The target is an N-acetyltransferase domain-containing protein.

Target sequence: MTLRPGKASDLPAVLALLDGAVDWLTAQGRPGQWGTRHFTDRPRTVEQVEGYFAKGEPWVAELDGSIVGSMTLTDGPGPYLDPAPEPERYLHFLVSDRRLAGHGIGAALVAHAVAEARRAGVGLLRVDCYAGDDGRLVDYYVSCGFRRTERFDQNGWPGQVLAIRPDDAGRA

Starting binder: MTEENKAYLMYLAEKEFGIPFNDEQYDFLDKLYDIAEERYKKNGGTITEEEKEKLFEELKRLEQ

This is the structural model for those sequences.
């Protein structure tokens, strides 16, 4: 498995991974995170993904010639949260091929995000995620070494911000 | 309406609902764009930030 910078020609494959994640969540009875409609059926949602990919620092994971994961790094959260009072990197749209669950794709992308924050000389990497579904996604990021910081609520969508210090990466 | 107007409406929605939108939030944005486009045409090809903010809040109230 190889991690590389994303490019615009990767977007169809990245969107397919996001659609697959929606299908996986729907099959689990978990519509609260991203709804039930595919990203590719919703042009304005596609614009959101494309915007981050174009303006941020996108990364893709490749396995056997296929894109199997993606994430995008930026310098702060979306407009629904305040930026940190110090320089930061922020992780967006972490997704992997759900058919390859257990292959460590997400963990590899997160470890790479930590390494990129360190290379940029930034002492903080943050992410936010859906905090519903009994905290399953929050627990995932905690297992990657993030600690919980603030919770937030967007009109009944429970969210959790999490943070990691790149120099402390590998500690729970 | 202009790309700047659409970008501001998108910003208001992203600030309120987060990213990415779920199904209901996406439908809300579609309705907001339609209403704002009607106001833009009624105004003779303009819509202010204050007008966009008022339409956003009015639609939130109506969707109660």
């Amino acid at each position: 498995m190889t991690l590389r910078p994303g490019k615009a020609s990767d977007l169809p494959a990245v969107l397919a991974l996001l659609d697959g994640a929606v299908d996986w969540l729907t099959a689990q009875g978990r519509p609260g995170q991203w709804g039930t409609r595919h990203f590719t059926d919703r042009p304005r949602t596609v614009e959101q993904v494309e915007g981050y990919f174009a303006k941020g620092e996108p990364w893709v994971a490749e396995l056997d010639g296929s894109i199997v994961g993606s994430m995008t790094l930026t310098d702060g959260p979306g407009p629904y949260l305040d930026p940190a009072p110090e320089p930061e990197r922020y992780l967006h749209f972490l997704v992997s091929d759900r058919r390859l669950a257990g292959h460590g794709i997400g963990a590899a992308l997160v470890a790479h995000a930590v390494a990129e924050a360190r290379r940029a000389g930034v002492g903080l990497l943050r992410v936010d995620c859906y905090a519903g579904d009994d905290g399953r996604l929050v627990d995932y990021y905690v297992s990657c070494g993030f600690r919980r910081t603030e919770r937030f609520d967007q009109n009944g969508w429970p969210g959790q911000v999490l943070a990691i210090r790149p120099d402390d990466a590998g500690r729970a | 309406m202009t790309e700047e107007n659409k970008a501001y409406l998108m910003y208001l929605a992203e600030k309120e609902f987060g990213i990415p939108f779920n199904d209901e939030q996406y439908d809300f944005l579609d309705k907001l764009y339609d209403i704002a486009e009607e106001r833009y045409k009624k105004n003779g090809g303009t819509i202010t930030e204050e007008e966009k903010e008022k339409l956003f809040e009015e639609l939130k109230r109506l969707e109660q």

All structures and effects of mutations described here are computed predictions, not measurements.

The first variant carries F17E, replacing a phenylalanine in the binder's first helix that rests against target Asn155. According to the prediction, it holds the target less well. No reliable pose emerges; a charged group may be a poor substitute for the ring's packing surface. The starting design remains the reference, the best so far.

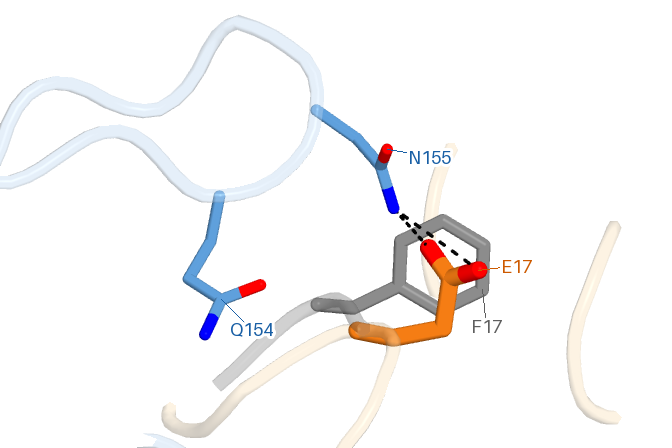
F17E near target Gln154 and Asn155, with the old side chain gray, the new one orange and target residues blue. Each close-up shows one of several predicted models, with close polar atoms joined by dashes; the description keeps to bonds found in a majority of the models.

F21R alters the binder's loop, where Phe21 touches target Gln48 and hydrogen-bonds through its backbone to target Arg42. The mutation is predicted to roughly preserve affinity. Arg21 instead meets target Trp157 and makes a backbone bond with target Gly35, while binder Glu14 switches its hydrogen bond from target Gln48 to Tyr52. Gains and losses seem to cancel, and the reference stands.

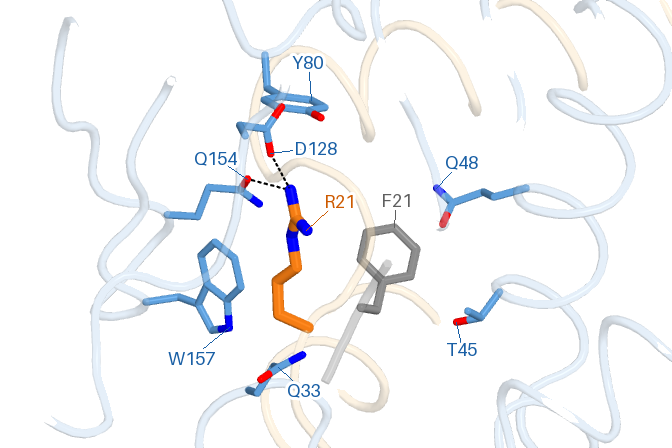
F21R among target residues including Gln48, Tyr80 and Trp157.

I19V shortens a loop residue lying against target Gln48, Tyr52, Tyr80 and Phe93. Alongside it, D23Q neutralizes a second-helix aspartate that hydrogen-bonds to target Thr36 and Arg37 and forms salt bridges with Arg37 and Arg42. The modelled grip loosens, and the pose is uncertain. Reduced nonpolar contact, lost charge or both could be responsible.

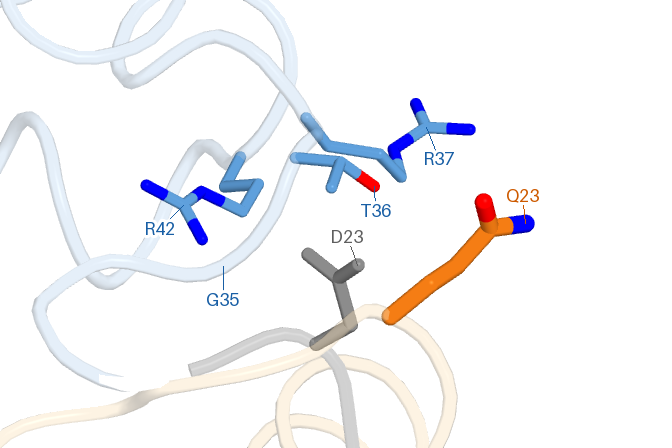
D23Q beside target Gly35, Thr36, Arg37 and Arg42.

E14R reverses the charge of a first-helix glutamate that hydrogen-bonds to target Gln48 and touches target Pro79. The prediction makes this binder far worse at holding the target. Its contacts cannot be assigned, but arginine lacks the carboxylate's ability to accept a hydrogen bond, which may explain the loss.

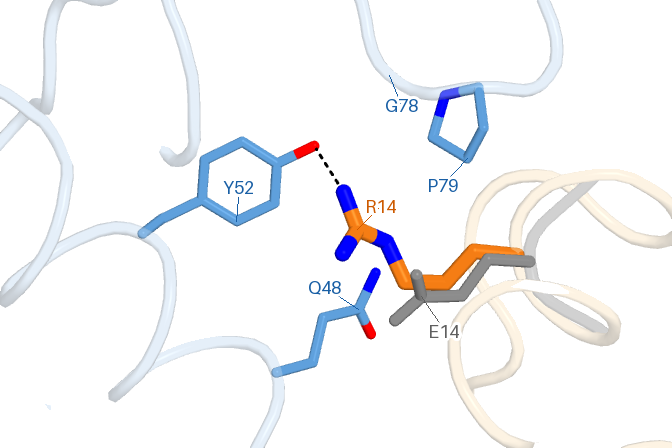
E14R with target Gln48, Tyr52, Gly78 and Pro79.

L29E puts an acid in the second helix, where leucine leans on target Arg44. Compared with the reference, it is predicted to reduce affinity sharply, and no dependable pose results. Although an acid near arginine looks attractive, this position probably needs a nonpolar surface to lie against the arginine side chain.

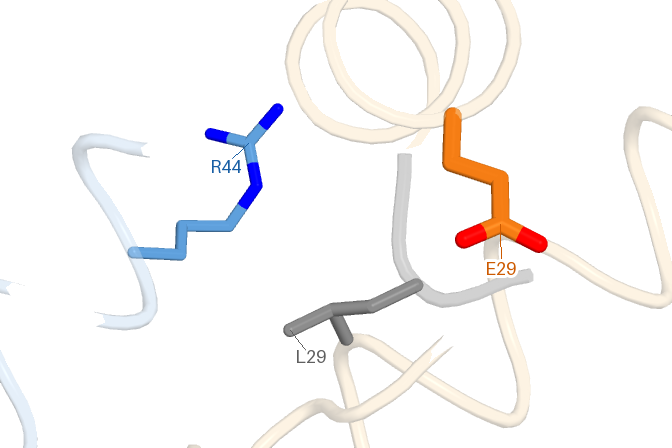
L29E superimposed on the reference pose, beside target Arg44.

I19E and N22T both change the loop. Binder Ile19 sits among target Gln48, Tyr52, Tyr80 and Phe93, whereas binder Asn22 only grazes target Trp34, Gly35 and Arg42. The computed grip loosens greatly, leaving no clear binding geometry. Burying a charge among aromatic rings is a plausible cause, though the threonine may contribute.

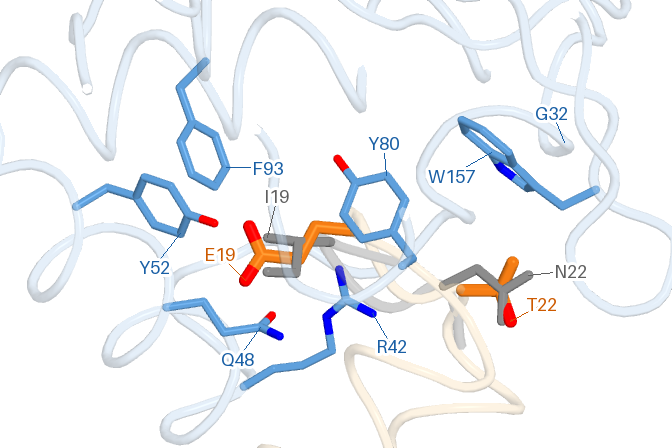
I19E and N22T overlaid on the reference pose, with target residues including Arg42, Tyr52, Tyr80 and Phe93.

M10N replaces a first-helix methionine touching target Arg44 and Gln48, and its companion Y26W enlarges a second-helix tyrosine touching target Arg42 and Arg44. The pair is predicted to make the binder much worse at holding on. Without a trustworthy pose, lost methionine packing cannot be distinguished from crowding by tryptophan.

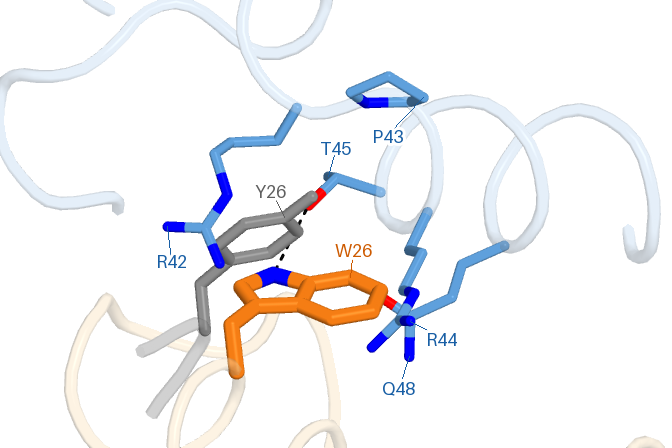
Y26W near target Arg42, Pro43, Arg44, Thr45 and Gln48.

F21W enlarges the loop residue that contacts target Arg42 and Gln48, while Y33K replaces a second-helix ring resting on target Arg44. Together they are predicted to reduce affinity greatly, and the binder's placement is unresolved. Lysine could repel the arginine, or tryptophan could distort the loop.

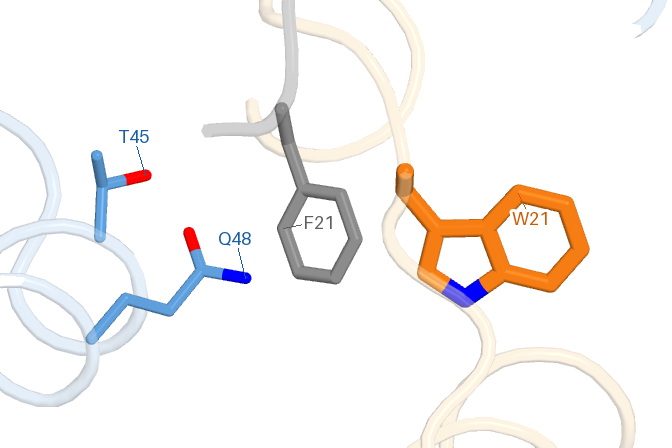
F21W placed on the reference pose, with target Thr45 and Gln48.

E16L replaces a first-helix glutamate whose backbone bonds to target Asn155, and L55I alters a third-helix residue with no lasting target contact. The variant's modelled grip tightens. Binder Leu16 now lies against Asn155, while Ile55 still has no steady partner on the target. New packing or removal of a charge may help, but an effect within the binder's fold is also possible. Both mutations enter the reference.

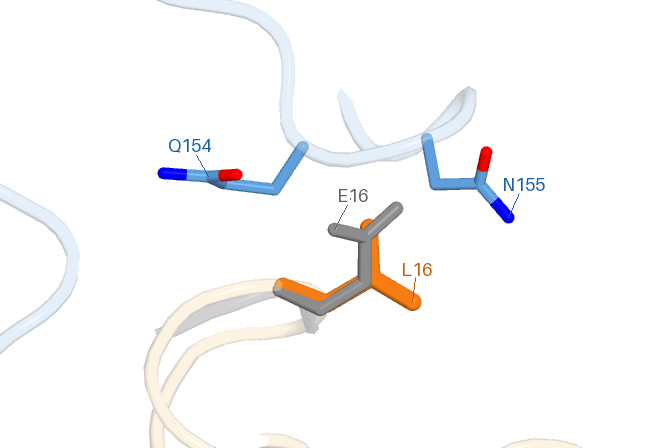
E16L beside target Gln154 and Asn155.

L16N exchanges that leucine next to target Asn155, and Y26E replaces the tyrosine lying on target Arg42 and Arg44. According to the prediction, the binder holds the target better, and this variant becomes the reference. Binder Asn16 makes backbone hydrogen bonds to target Gln154 and Asn155. Binder Glu26 fits along target Arg42, Pro43 and Arg44, bonding to the backbone of Arg44 and Thr45 and to the Thr45 side chain. These residues lie at the start of a target helix, where exposed backbone NH groups typically welcome a carboxylate.

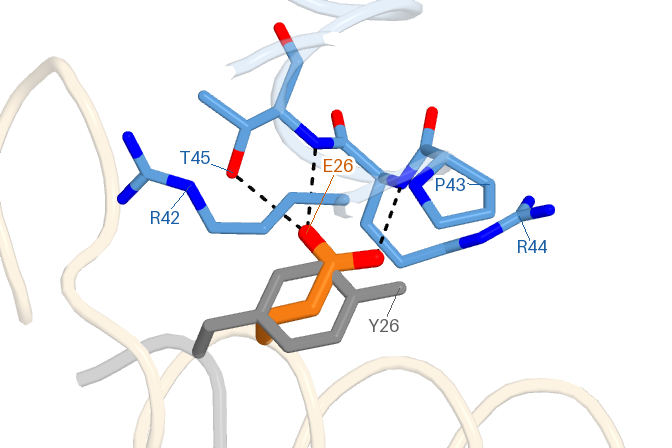
Y26E with target Arg42, Pro43, Arg44 and Thr45.

E26Y restores tyrosine in place of the glutamate bonded to target Arg44 and Thr45, keeping binder Asn16. Predicted affinity falls far below that of the reference. Tyrosine still touches target Arg42 and Arg44 and bonds to the Arg44 backbone, but the bonds to Thr45 disappear. This single reversal isolates Glu26, which is retained, and suggests that capping the target helix matters more here than aromatic packing.

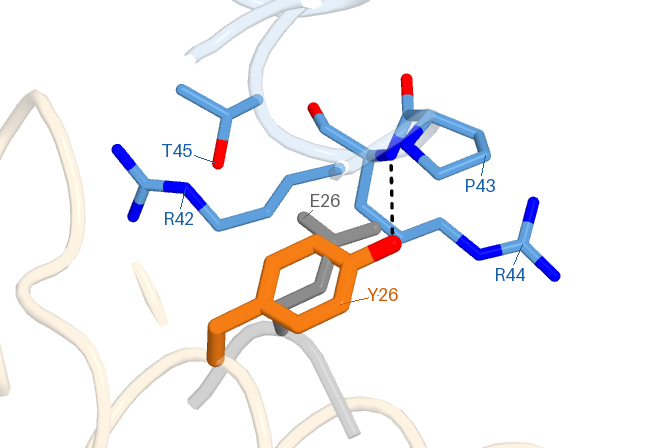
E26Y with target Arg42, Pro43, Arg44 and Thr45.

D30Q changes a second-helix aspartate that touches target Arg44 and forms a salt bridge with it. The computed grip tightens, and the mutation is carried forward. Gln30 hydrogen-bonds to the same arginine, and binder Asp23 gains a bond to target Thr36. The longer, neutral side chain may reach its partner more comfortably or cost less to strip of water.

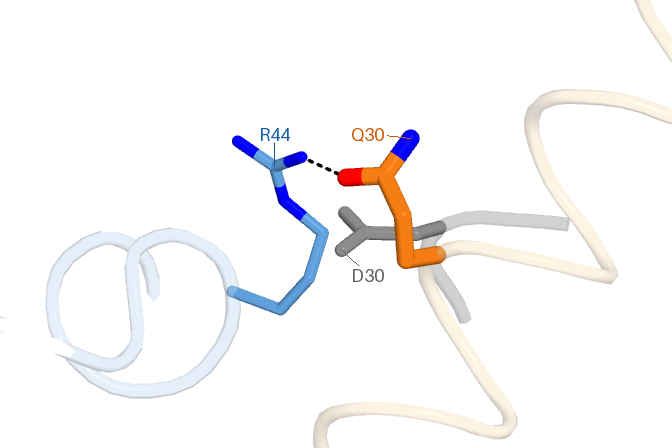
D30Q beside target Arg44.

D23Y and Q30W put aromatic rings in the second helix. Binder Asp23 engages target Thr36, Arg37 and Arg42, and binder Gln30 bonds to target Arg44. In the prediction, this variant is far worse at holding the target and finds no convincing pose. Either bulky ring might disrupt the polar contacts it replaces.

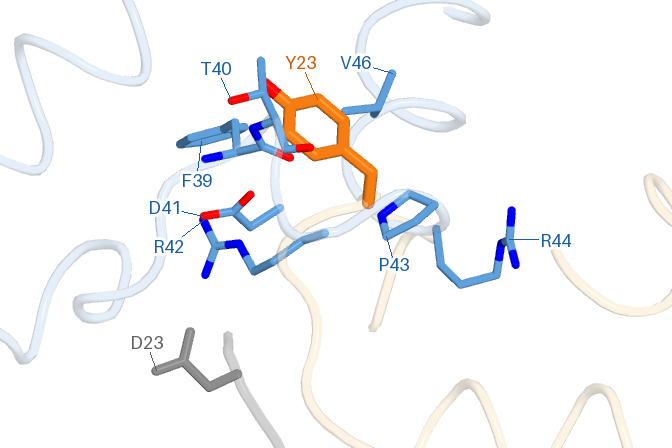
D23Y overlaid on the reference pose, near target residues including Phe39, Arg42 and Arg44.

F21Y adds a hydroxyl to the loop phenylalanine, which now touches target Arg44 and Gln48 and bonds through its backbone to target Arg42 and Gln48. It is predicted to reduce affinity. Tyr21 lies instead against target Trp34 and Trp157, while binder Pro20 loses contact with target Trp34 and Phe39, and binder Asp23 loses its bond to target Thr36. The rearrangement apparently costs more than it returns.

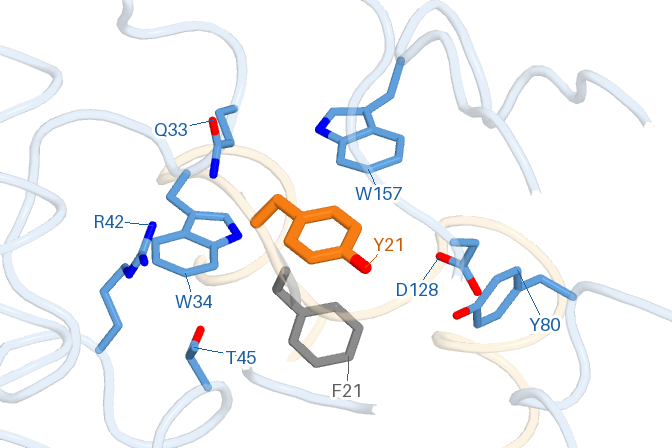
F21Y among target residues including Trp34, Arg42 and Trp157.

D23E lengthens the acid that bonds to target Thr36 and pairs with target Arg37 and Arg42. The modelled grip neither tightens nor loosens appreciably. Glu23 lacks the salt bridges but touches target Gly35 and Arg37, bonding to Thr36 and to the backbone of Thr36 and Arg37. These contacts seem to compensate, and the reference keeps aspartate.

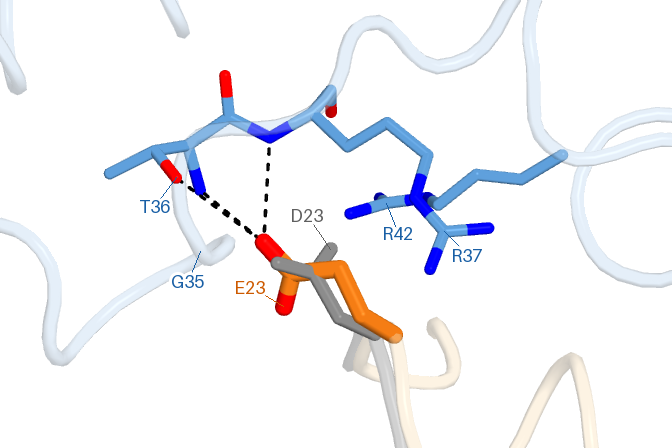
D23E beside target Gly35, Thr36, Arg37 and Arg42.

E14I makes a nonpolar residue of the glutamate that bonds to target Gln48 and touches target Pro79. The binder is predicted to hold the target much less well. Ile14 meets target Pro79 and Tyr80 but cannot supply the hydrogen bond. Binder Asn16 also loses its bond to target Asn155, and binder Ile19 its contact with target Tyr52. Taken with E14R, this suggests that the glutamate helps align the surrounding interface.

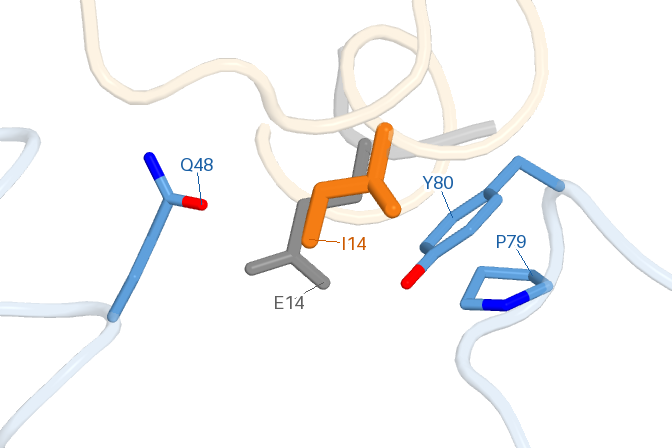
E14I with target Gln48, Pro79 and Tyr80.

D23V puts a branched hydrocarbon where aspartate engages target Thr36, Arg37 and Arg42. Relative to the reference, it is predicted to reduce affinity steeply, and its pose is unreliable. Since glutamate is tolerated, the likely cause is loss of the carboxylate's charge and hydrogen bonding.

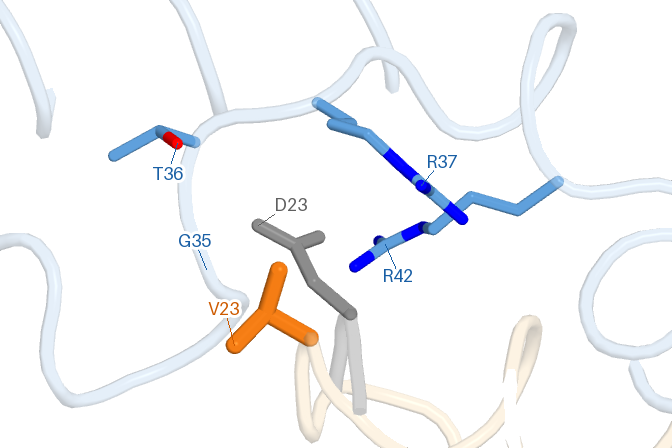
D23V superimposed on the reference pose, with target Gly35, Thr36, Arg37 and Arg42.

The best design overall carries E16N, Y26E, D30Q and L55I, and is predicted to bind far better than the starting binder, with a confidently modelled interface.

Final binder: MTEENKAYLMYLAEKNFGIPFNDEQEDFLQKLYDIAEERYKKNGGTITEEEKEKIFEELKRLEQ

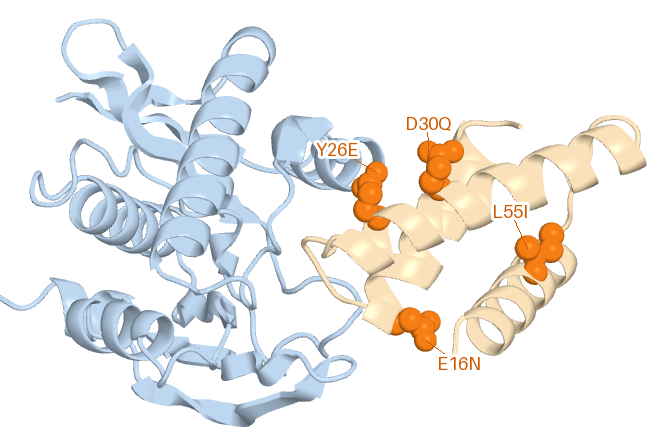
The final complex, with the target pale blue, the binder pale orange and side chains that differ from the start as orange spheres.

The predictions favor a binder that offers this target well-placed hydrogen-bond acceptors. The clearest cases are glutamate at binder position 26, capping the target helix at Arg44 and Thr45; glutamate at 14, facing target Gln48; and either acid at 23, beside target Thr36 and Arg37. Around target Arg44, they prefer leucine at binder position 29 and glutamine at 30 to acids, so opposite charge alone is a poor guide.

The favored design also seats binder Ile19 and Pro20 against the target's aromatic rings and keeps phenylalanine at 17 and 21, although arginine is tolerated at 21. Support for binder Met10, Asn16, Ile19, Tyr33 and Ile55 is less direct, because those positions change only in paired mutations. The substitutions to avoid, by these predictions, are acids at 17 or 29, arginine or isoleucine at 14, valine at 23, and tyrosine at 21 or 26.